Client: The target is a bacterial guanine deaminase: MSLWDVWCYFLVAKGNGSMDFIKRTIELAKENVEEGGRPFACVIAKDGKILAEAANQVAQTHDPTAHAEMLAIRKVSQILQSEHFTGCEFFILAHPCPMCLAAMYYCSPDRVTFITTRDDYASHYVDDRKYFTLLNFYEEIGKPWQDRKMPMCHHPDPQGIEVYKLWKKRNSS

The starting design is a 66-residue minibinder: SRSRPELRAELNRAQDEFARVLNRSERERFANIRRQIARLDLSKADYRFLIALARMQTRQVRKRNQ

Predicted starting complex, target first:
């Protein structure tokens, strides 16, 4: 049990509607499974109200980025007309993958509440990705780019820098 | 019985003591938690619970650090 578990449980229990948002997240994920989708959902709330919700749509759309968090983020960004999710809270079924974790950092939400861990669903989940497993994805992402299983090459070109100079010129008045 | 302002002051002191035994990463995490708690409308029972929690965890972390 982490040092923070009881503090975080208290915050969720006292938050406006937080237990309802956890229940809604579980319901969405369950409904998605019943419809043939993957068992993941995300609810984003602000001021005690749901702004957006989504379930994983990867299987339904073949879009490998269509995670529940990604879909919910795109909805909320349009609702708020902002990349900054000040005052927002995320409720997600599982501890996020590195893609979704990084996306949430860009949003700067007030809190992320996850209901299950990677260990909780590892034995229930079949992973078919070439360059990582469910349990080692964070380690793989953290490697120097030269050491990653996915081949990456740096090919410098000075004309690439000119793009940044153009952007600076257009945004410096 | 103590008033809410007195309990809030006691909670702040208990949280300060807890923060002092934490490492840098833990202090940053706890500072975020403190900010979130400060936004809540807390009952006297809530204050007493959090005070007890902070004191218990201070003892726990001190023992871990030995």
């Amino acid at each position: 049990m982490s040092l923070w578990d009881v503090w975080c449980y208290f915050l969720v229990a006292k938050g406006n509607g937080s237990m309802d948002f956890i229940k809604r997240t579980i319901e969405l994920a369950k409904e998605n499974v019943e419809e043939g989708g993957r068992p993941f959902a995300c609810v984003i709330a602000k001021d005690g109200k749901i702004l957006a919700e989504a379930a994983n749509q990867v299987a339904q759309t073949h879009d490998p980025t269509a995670h529940a968090e990604m879909l919910a983020i795109r909805k909320v960004s349009q609702i708020l007309q902002s990349e900054h999710f000040t005052g927002c809270e995320f409720f997600i079924l599982a501890h996020p993958c590195p893609m979704c974790l990084a996306a949430m950092y860009y949003c700067s939400p007030d809190r992320v509440t996850f209901i299950t861990t990677r260990d909780d669903y590892a034995s229930h989940y079949v992973d078919d990705r070439k360059y990582f497993t469910l349990l080692n994805f964070y380690e793989e992402i953290g490697k120097p780019w030269q050491d990653r299983k996915m081949p990456m090459c740096h090919h410098p070109d000075p004309q690439g820098i000119e793009v940044y100079k153009l952007w600076k010129k257009r945004n410096s008045s | 019985s103590r008033s809410r302002p007195e309990l809030r002051a006691e909670l702040n002191r208990a949280q300060d003591e807890f923060a002092r035994v934490l490492n840098r990463s833990e202090r940053e995490r706890f500072a975020n938690i403190r900010r979130q708690i400060a936004r809540l409308d807390l009952s006297k029972a809530d204050y007493r619970f959090l005070i007890a929690l902070a004191r218990m965890q201070t003892r726990q972390v001190r023992k871990r650090n030995q």

Where does it sit?

Consultant: Mainly on a hydrophobic patch formed by the target's Leu3 and its helical Trp4, Val6, Trp7, Phe10 and Leu11, with charged Lys14, Asp110 and Arg111 at the edge. The binder covers it mostly with its second and third helices. All structures and outcomes here come from prediction, not measurement, and real binding may differ.

Client: Each candidate edits the baseline, the best binder so far. What about Arg29 to Met and Arg39 to His, in helix 2?

Consultant: Predicted binding is essentially unchanged, so the baseline stays. Met29 rests against target Trp4 as arginine does. His39 gives up the salt bridge to target Asp110, which suggests that charge pair is dispensable.

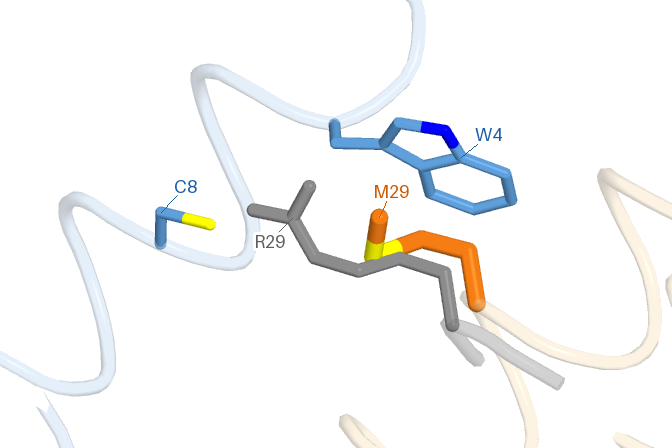
Arg29 to Met near target Trp4 and Cys8, with the old side chain gray, the new one orange and target residues blue. Dashes in these pictures mark polar contacts in a single prediction; the text follows the consensus of the predictions, so the two can differ.

Client: Ile33 to Met and Ile37 to Met in helix 2, with Leu53 to His in helix 3?

Consultant: This candidate comes out ahead in the prediction and becomes the baseline. Met33 keeps target Trp4 and Trp7 and also reaches Cys8 and Leu11. Met37 still meets target Trp7 and Leu11, and His53 still meets Val6 and Trp7. Binder Gln36 trades target Leu11 for a hydrogen bond to the Asp110 backbone. Methionine, longer and more flexible than isoleucine, may fill the surface better, though the three edits share the credit.

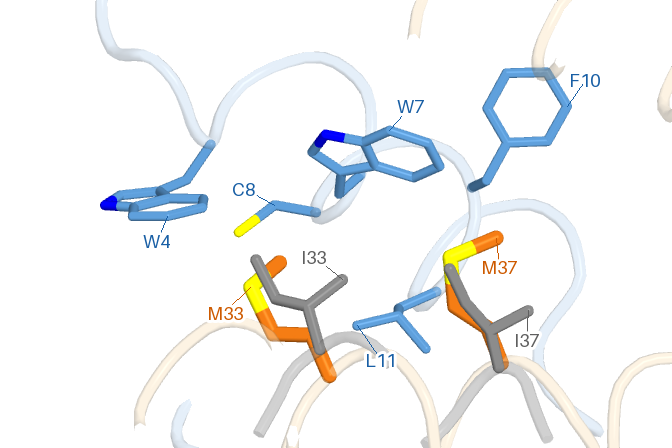
Ile33 to Met and Ile37 to Met with target Trp4, Trp7, Cys8 and Leu11.

Client: Glu26 to Lys and Phe30 to Gly, both in helix 2?

Consultant: Predicted binding is weaker, and neither is kept. Lys26 only grazes target Trp4, while Gly30 loses most of the ring's contact with Trp4 and Trp7. Glycine probably leaves a hollow and loosens the helix, but the charge reversal may also contribute.

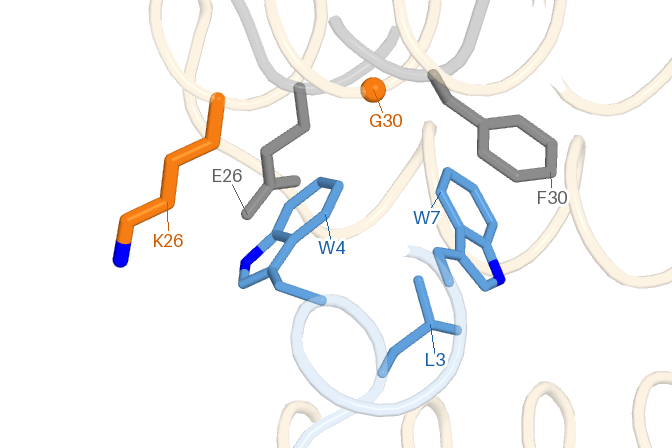
Phe30 to Gly and Glu26 to Lys beside target Leu3, Trp4 and Trp7.

Client: How does Arg29 to Phe in helix 2 fare with Gln57 to Leu in helix 3?

Consultant: The pair falls behind in the prediction and is dropped. Phe29 still lies against target Trp4. Leu57 touches target Leu3 and Trp7 but cannot make glutamine's hydrogen bonds to the Leu3 backbone and to Trp7. Leaving those polar groups unpaired is a plausible cost.

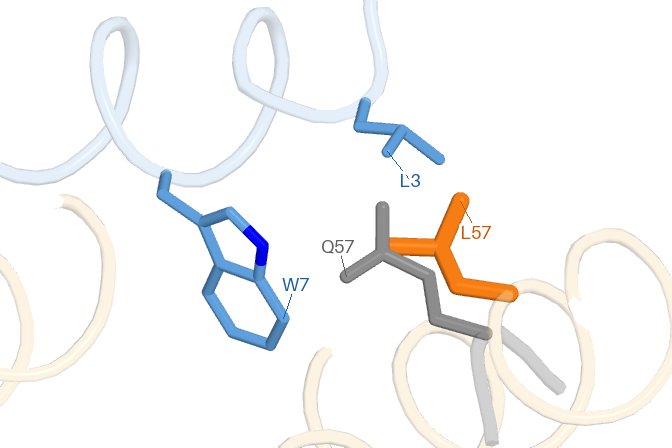
Gln57 to Leu next to target Leu3 and Trp7.

Client: Ser25 to Asp and Glu26 to Gln, early in helix 2?

Consultant: Predicted binding improves, making this the baseline. Position 25 stays off the target, and Gln26 lies against target Trp4 as glutamate does. In helix 1, binder Gln15 gains contact with target Trp7, and Phe18 with Leu3. Aspartate may steady the start of the helix, and a neutral amide may suit the tryptophan better.

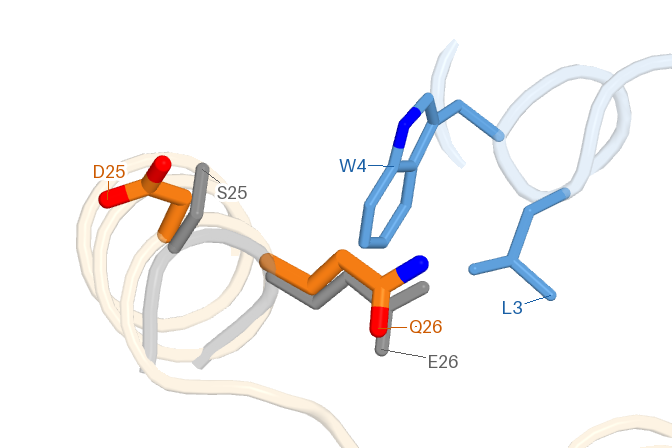
Glu26 to Gln and Ser25 to Asp near target Leu3 and Trp4.

Client: Arg2 to Gln in the opening loop, Asn32 to Phe in helix 2 and Lys44 to Arg in helix 3?

Consultant: Predicted binding is reduced, so the baseline holds. None of these positions touches the target steadily, before or after, and the contacts offer no explanation.

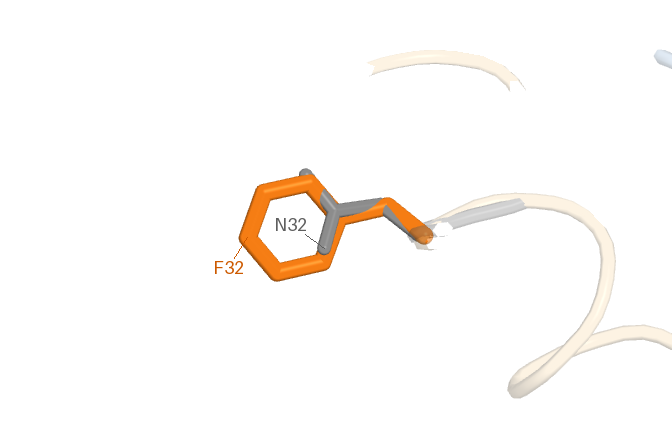
Asn32 to Phe, with no target residue close enough to show.

Client: Gln15 to Met in helix 1, plus Phe30 to Val and Arg39 to Val in helix 2?

Consultant: This comes out far behind in the prediction and is discarded. The binder has no reliable placement, so the new contacts are unknown. In the baseline, Gln15 meets target Trp7, Phe30 covers Trp4 and Trp7, and Arg39 just brushes Asp110. Valine is much smaller than phenylalanine and a poor helix former, and either could matter.

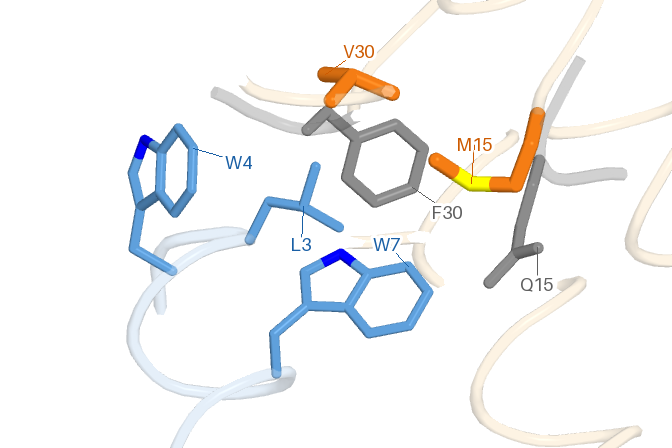
Phe30 to Val and Gln15 to Met with target Leu3, Trp4 and Trp7.

Client: Ser1 to Met and Arg2 to Gln in the opening loop, with Arg35 to Glu in helix 2?

Consultant: Predicted binding is stronger, and all three join the baseline. None makes lasting contact with the target, old or new. Reducing the binder's positive charge might help, but that is conjecture. Arg2 to Gln also appears in an earlier candidate that falls behind, so it earns no individual credit.

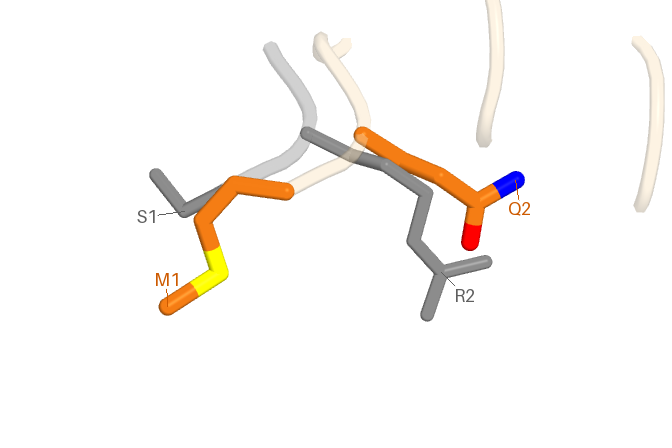
Ser1 to Met and Arg2 to Gln, with no target residue near enough to draw.

Client: Leu22 to Phe in the loop before helix 2, Phe30 to Trp within that helix, and Leu50 to Met in helix 3?

Consultant: Predicted binding is much weaker, so these are left out. Phe22 loses leucine's faint touch on target Leu3 and Trp4. Trp30 keeps target Trp7 but swaps Trp4 for Leu3, and Met50 keeps Phe10 but loses Trp7. Binder Gln26 also leaves target Trp4, and His53 leaves Trp7. The bulkier rings may push the binder out of its fit around the tryptophans.

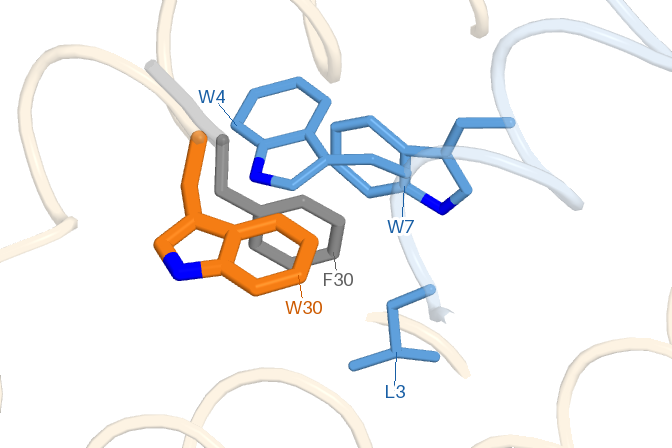
Phe30 to Trp against target Leu3, Trp4 and Trp7.

Client: Asn12 to Glu in helix 1, Asn32 to Phe in helix 2 and Ser43 to Asp in the following loop?

Consultant: The prediction puts this about level with the baseline, which stays. All three remain off the interface. Binder Met37 adds contact with target Phe10, to no evident benefit.

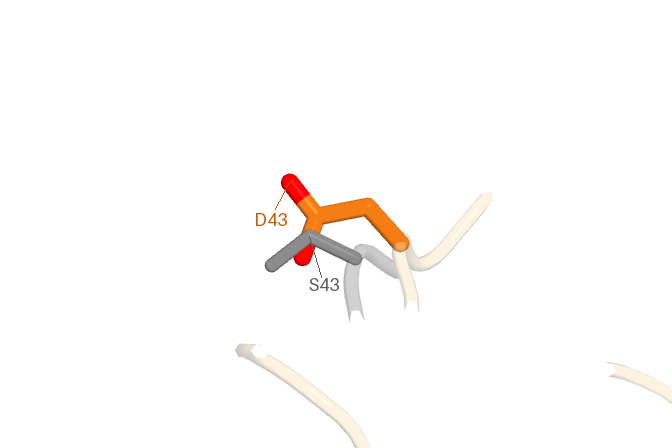
Ser43 to Asp, with no target residue in drawing range.

Client: Glu17 to Ala in helix 1 and Asn23 to Ser in the loop after it?

Consultant: Predicted binding is about the same, and neither is adopted. Neither position engages the target, which may explain the tolerance, although binder Phe18 picks up target Trp7.

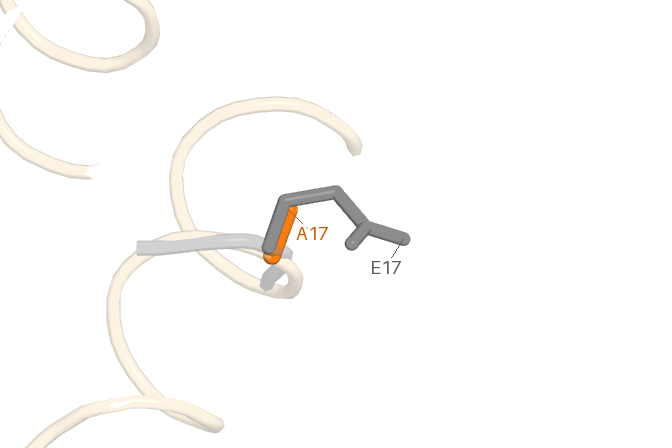
Glu17 to Ala, with no target residue close enough to appear.

Client: And Glu17 to Ala paired with Ser43 to Asp?

Consultant: Predicted binding is again unchanged, as is the baseline. Ala17 stays clear of the target. Asp43 skims target Lys14, but the opposite charges form no steady salt bridge.

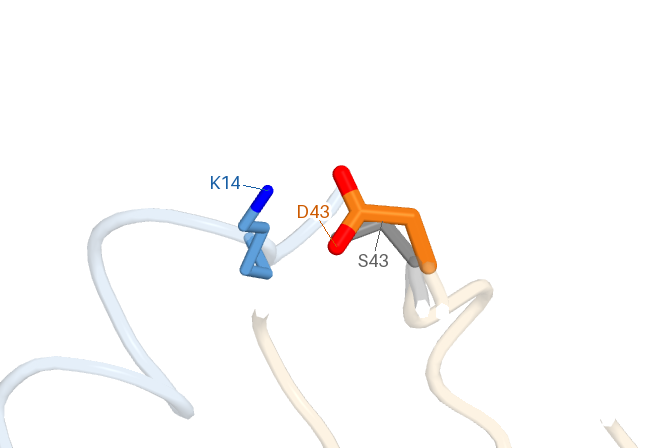
Ser43 to Asp near target Lys14.

Client: Asp16 to Glu in helix 1, with Ala45 to Asp and Lys63 to Ala in helix 3?

Consultant: The candidate roughly ties in the prediction and is not carried forward. These positions have no steady target partner either way. It also lowers the binder's positive charge, so that alone is no recipe for improvement.

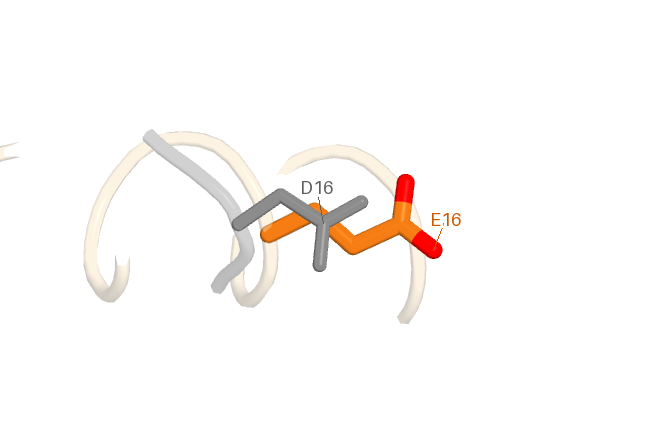
Asp16 to Glu, with no target residue near enough to show.

Client: Gln26 to Trp, Arg29 to Ile and Met33 to Pro, all in helix 2?

Consultant: Predicted binding is greatly reduced, and the baseline stands. No dependable arrangement of the complex emerges. All three original residues touch target Trp4, and Met33 also spans Trp7, Cys8 and Leu11. Proline breaks a helix's backbone hydrogen bonding, making it a likely cause, though its effect is not isolated.

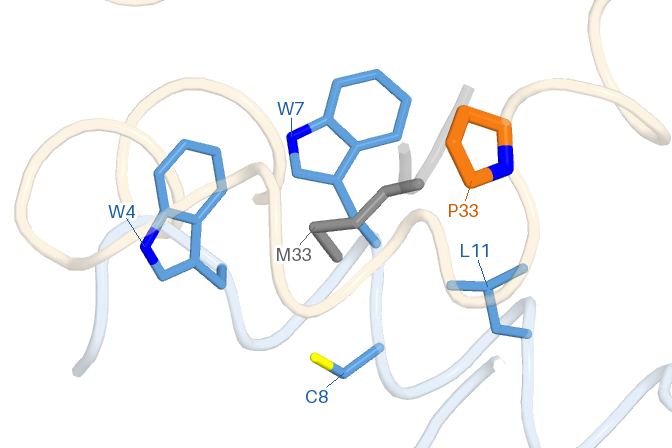
Met33 to Pro, laid onto the baseline's pose, with target Trp4, Trp7, Cys8 and Leu11.

Client: Gln36 to Glu in helix 2 and Asp46 to Tyr in helix 3?

Consultant: This lands far behind in the prediction, with the binder's position uncertain, and is set aside. In the baseline, Gln36 hydrogen-bonds to the target's Asp110 backbone and Arg111, while Asp46 touches target Phe10 and forms a salt bridge with Lys14. Glutamate lacks the amide's hydrogen bond donor and may repel Asp110; tyrosine adds bulk and removes the charge.

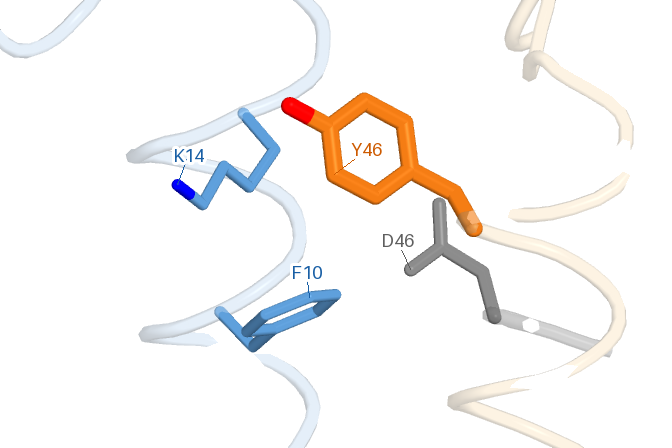
Asp46 to Tyr beside target Phe10 and Lys14.

Client: Met33 to Ile and Met37 to Ile in helix 2, with His53 to Leu in helix 3?

Consultant: Predicted binding is far weaker, so the baseline is retained. This restores the starting residues. Ile33 keeps target Trp4 and Trp7 but misses Cys8 and Leu11, while positions 37 and 53 keep their partners. That supports the trio's value and points to reach at position 33, without separating the three.

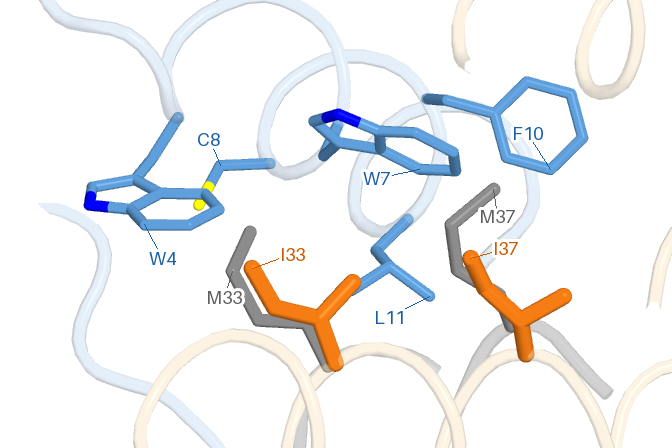
Met33 to Ile and Met37 to Ile with target Trp4, Trp7, Cys8 and Leu11.

Client: Which design is best overall?

Consultant: The current baseline, far ahead of the start in the prediction and with a confidently modelled interface. It carries Met1, Gln2, Asp25, Gln26, Met33, Glu35, Met37 and His53.

Its sequence is: MQSRPELRAELNRAQDEFARVLNRDQRERFANMREQMARLDLSKADYRFLIAHARMQTRQVRKRNQ

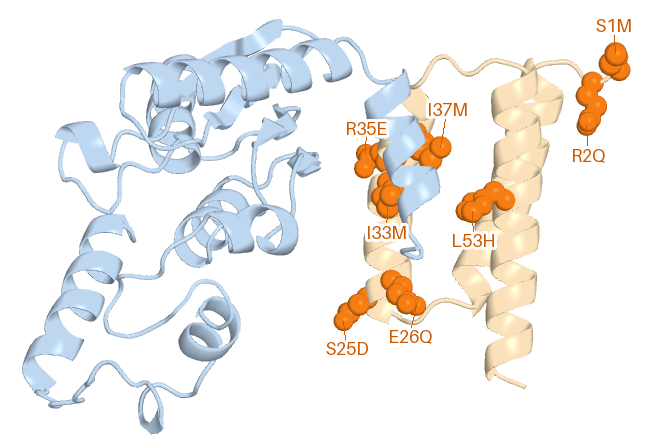
The final complex, target pale blue and binder pale orange, with side chains that differ from the start as orange spheres.

Client: What does this target want from a binder?

Consultant: The predictions favor close hydrophobic cover of target Trp4, Trp7, Phe10 and Leu11. On the binder, that means a phenylalanine-sized ring at 30, flexible methionines at 33 and 37 together with His53, and leucine at 50. Around that core they favor Gln26 against target Trp4, hydrogen-bonding glutamines at 36 and 57, and Asp46 paired with target Lys14. The Arg39 salt bridge looks optional, and edits away from the interface are often neutral, though not always.

They disfavor shrinking or enlarging Phe30, putting proline in helix 2, and replacing those polar partners with groups that cannot make the same bonds. Since the edits come in groups, each single-position preference is an inference.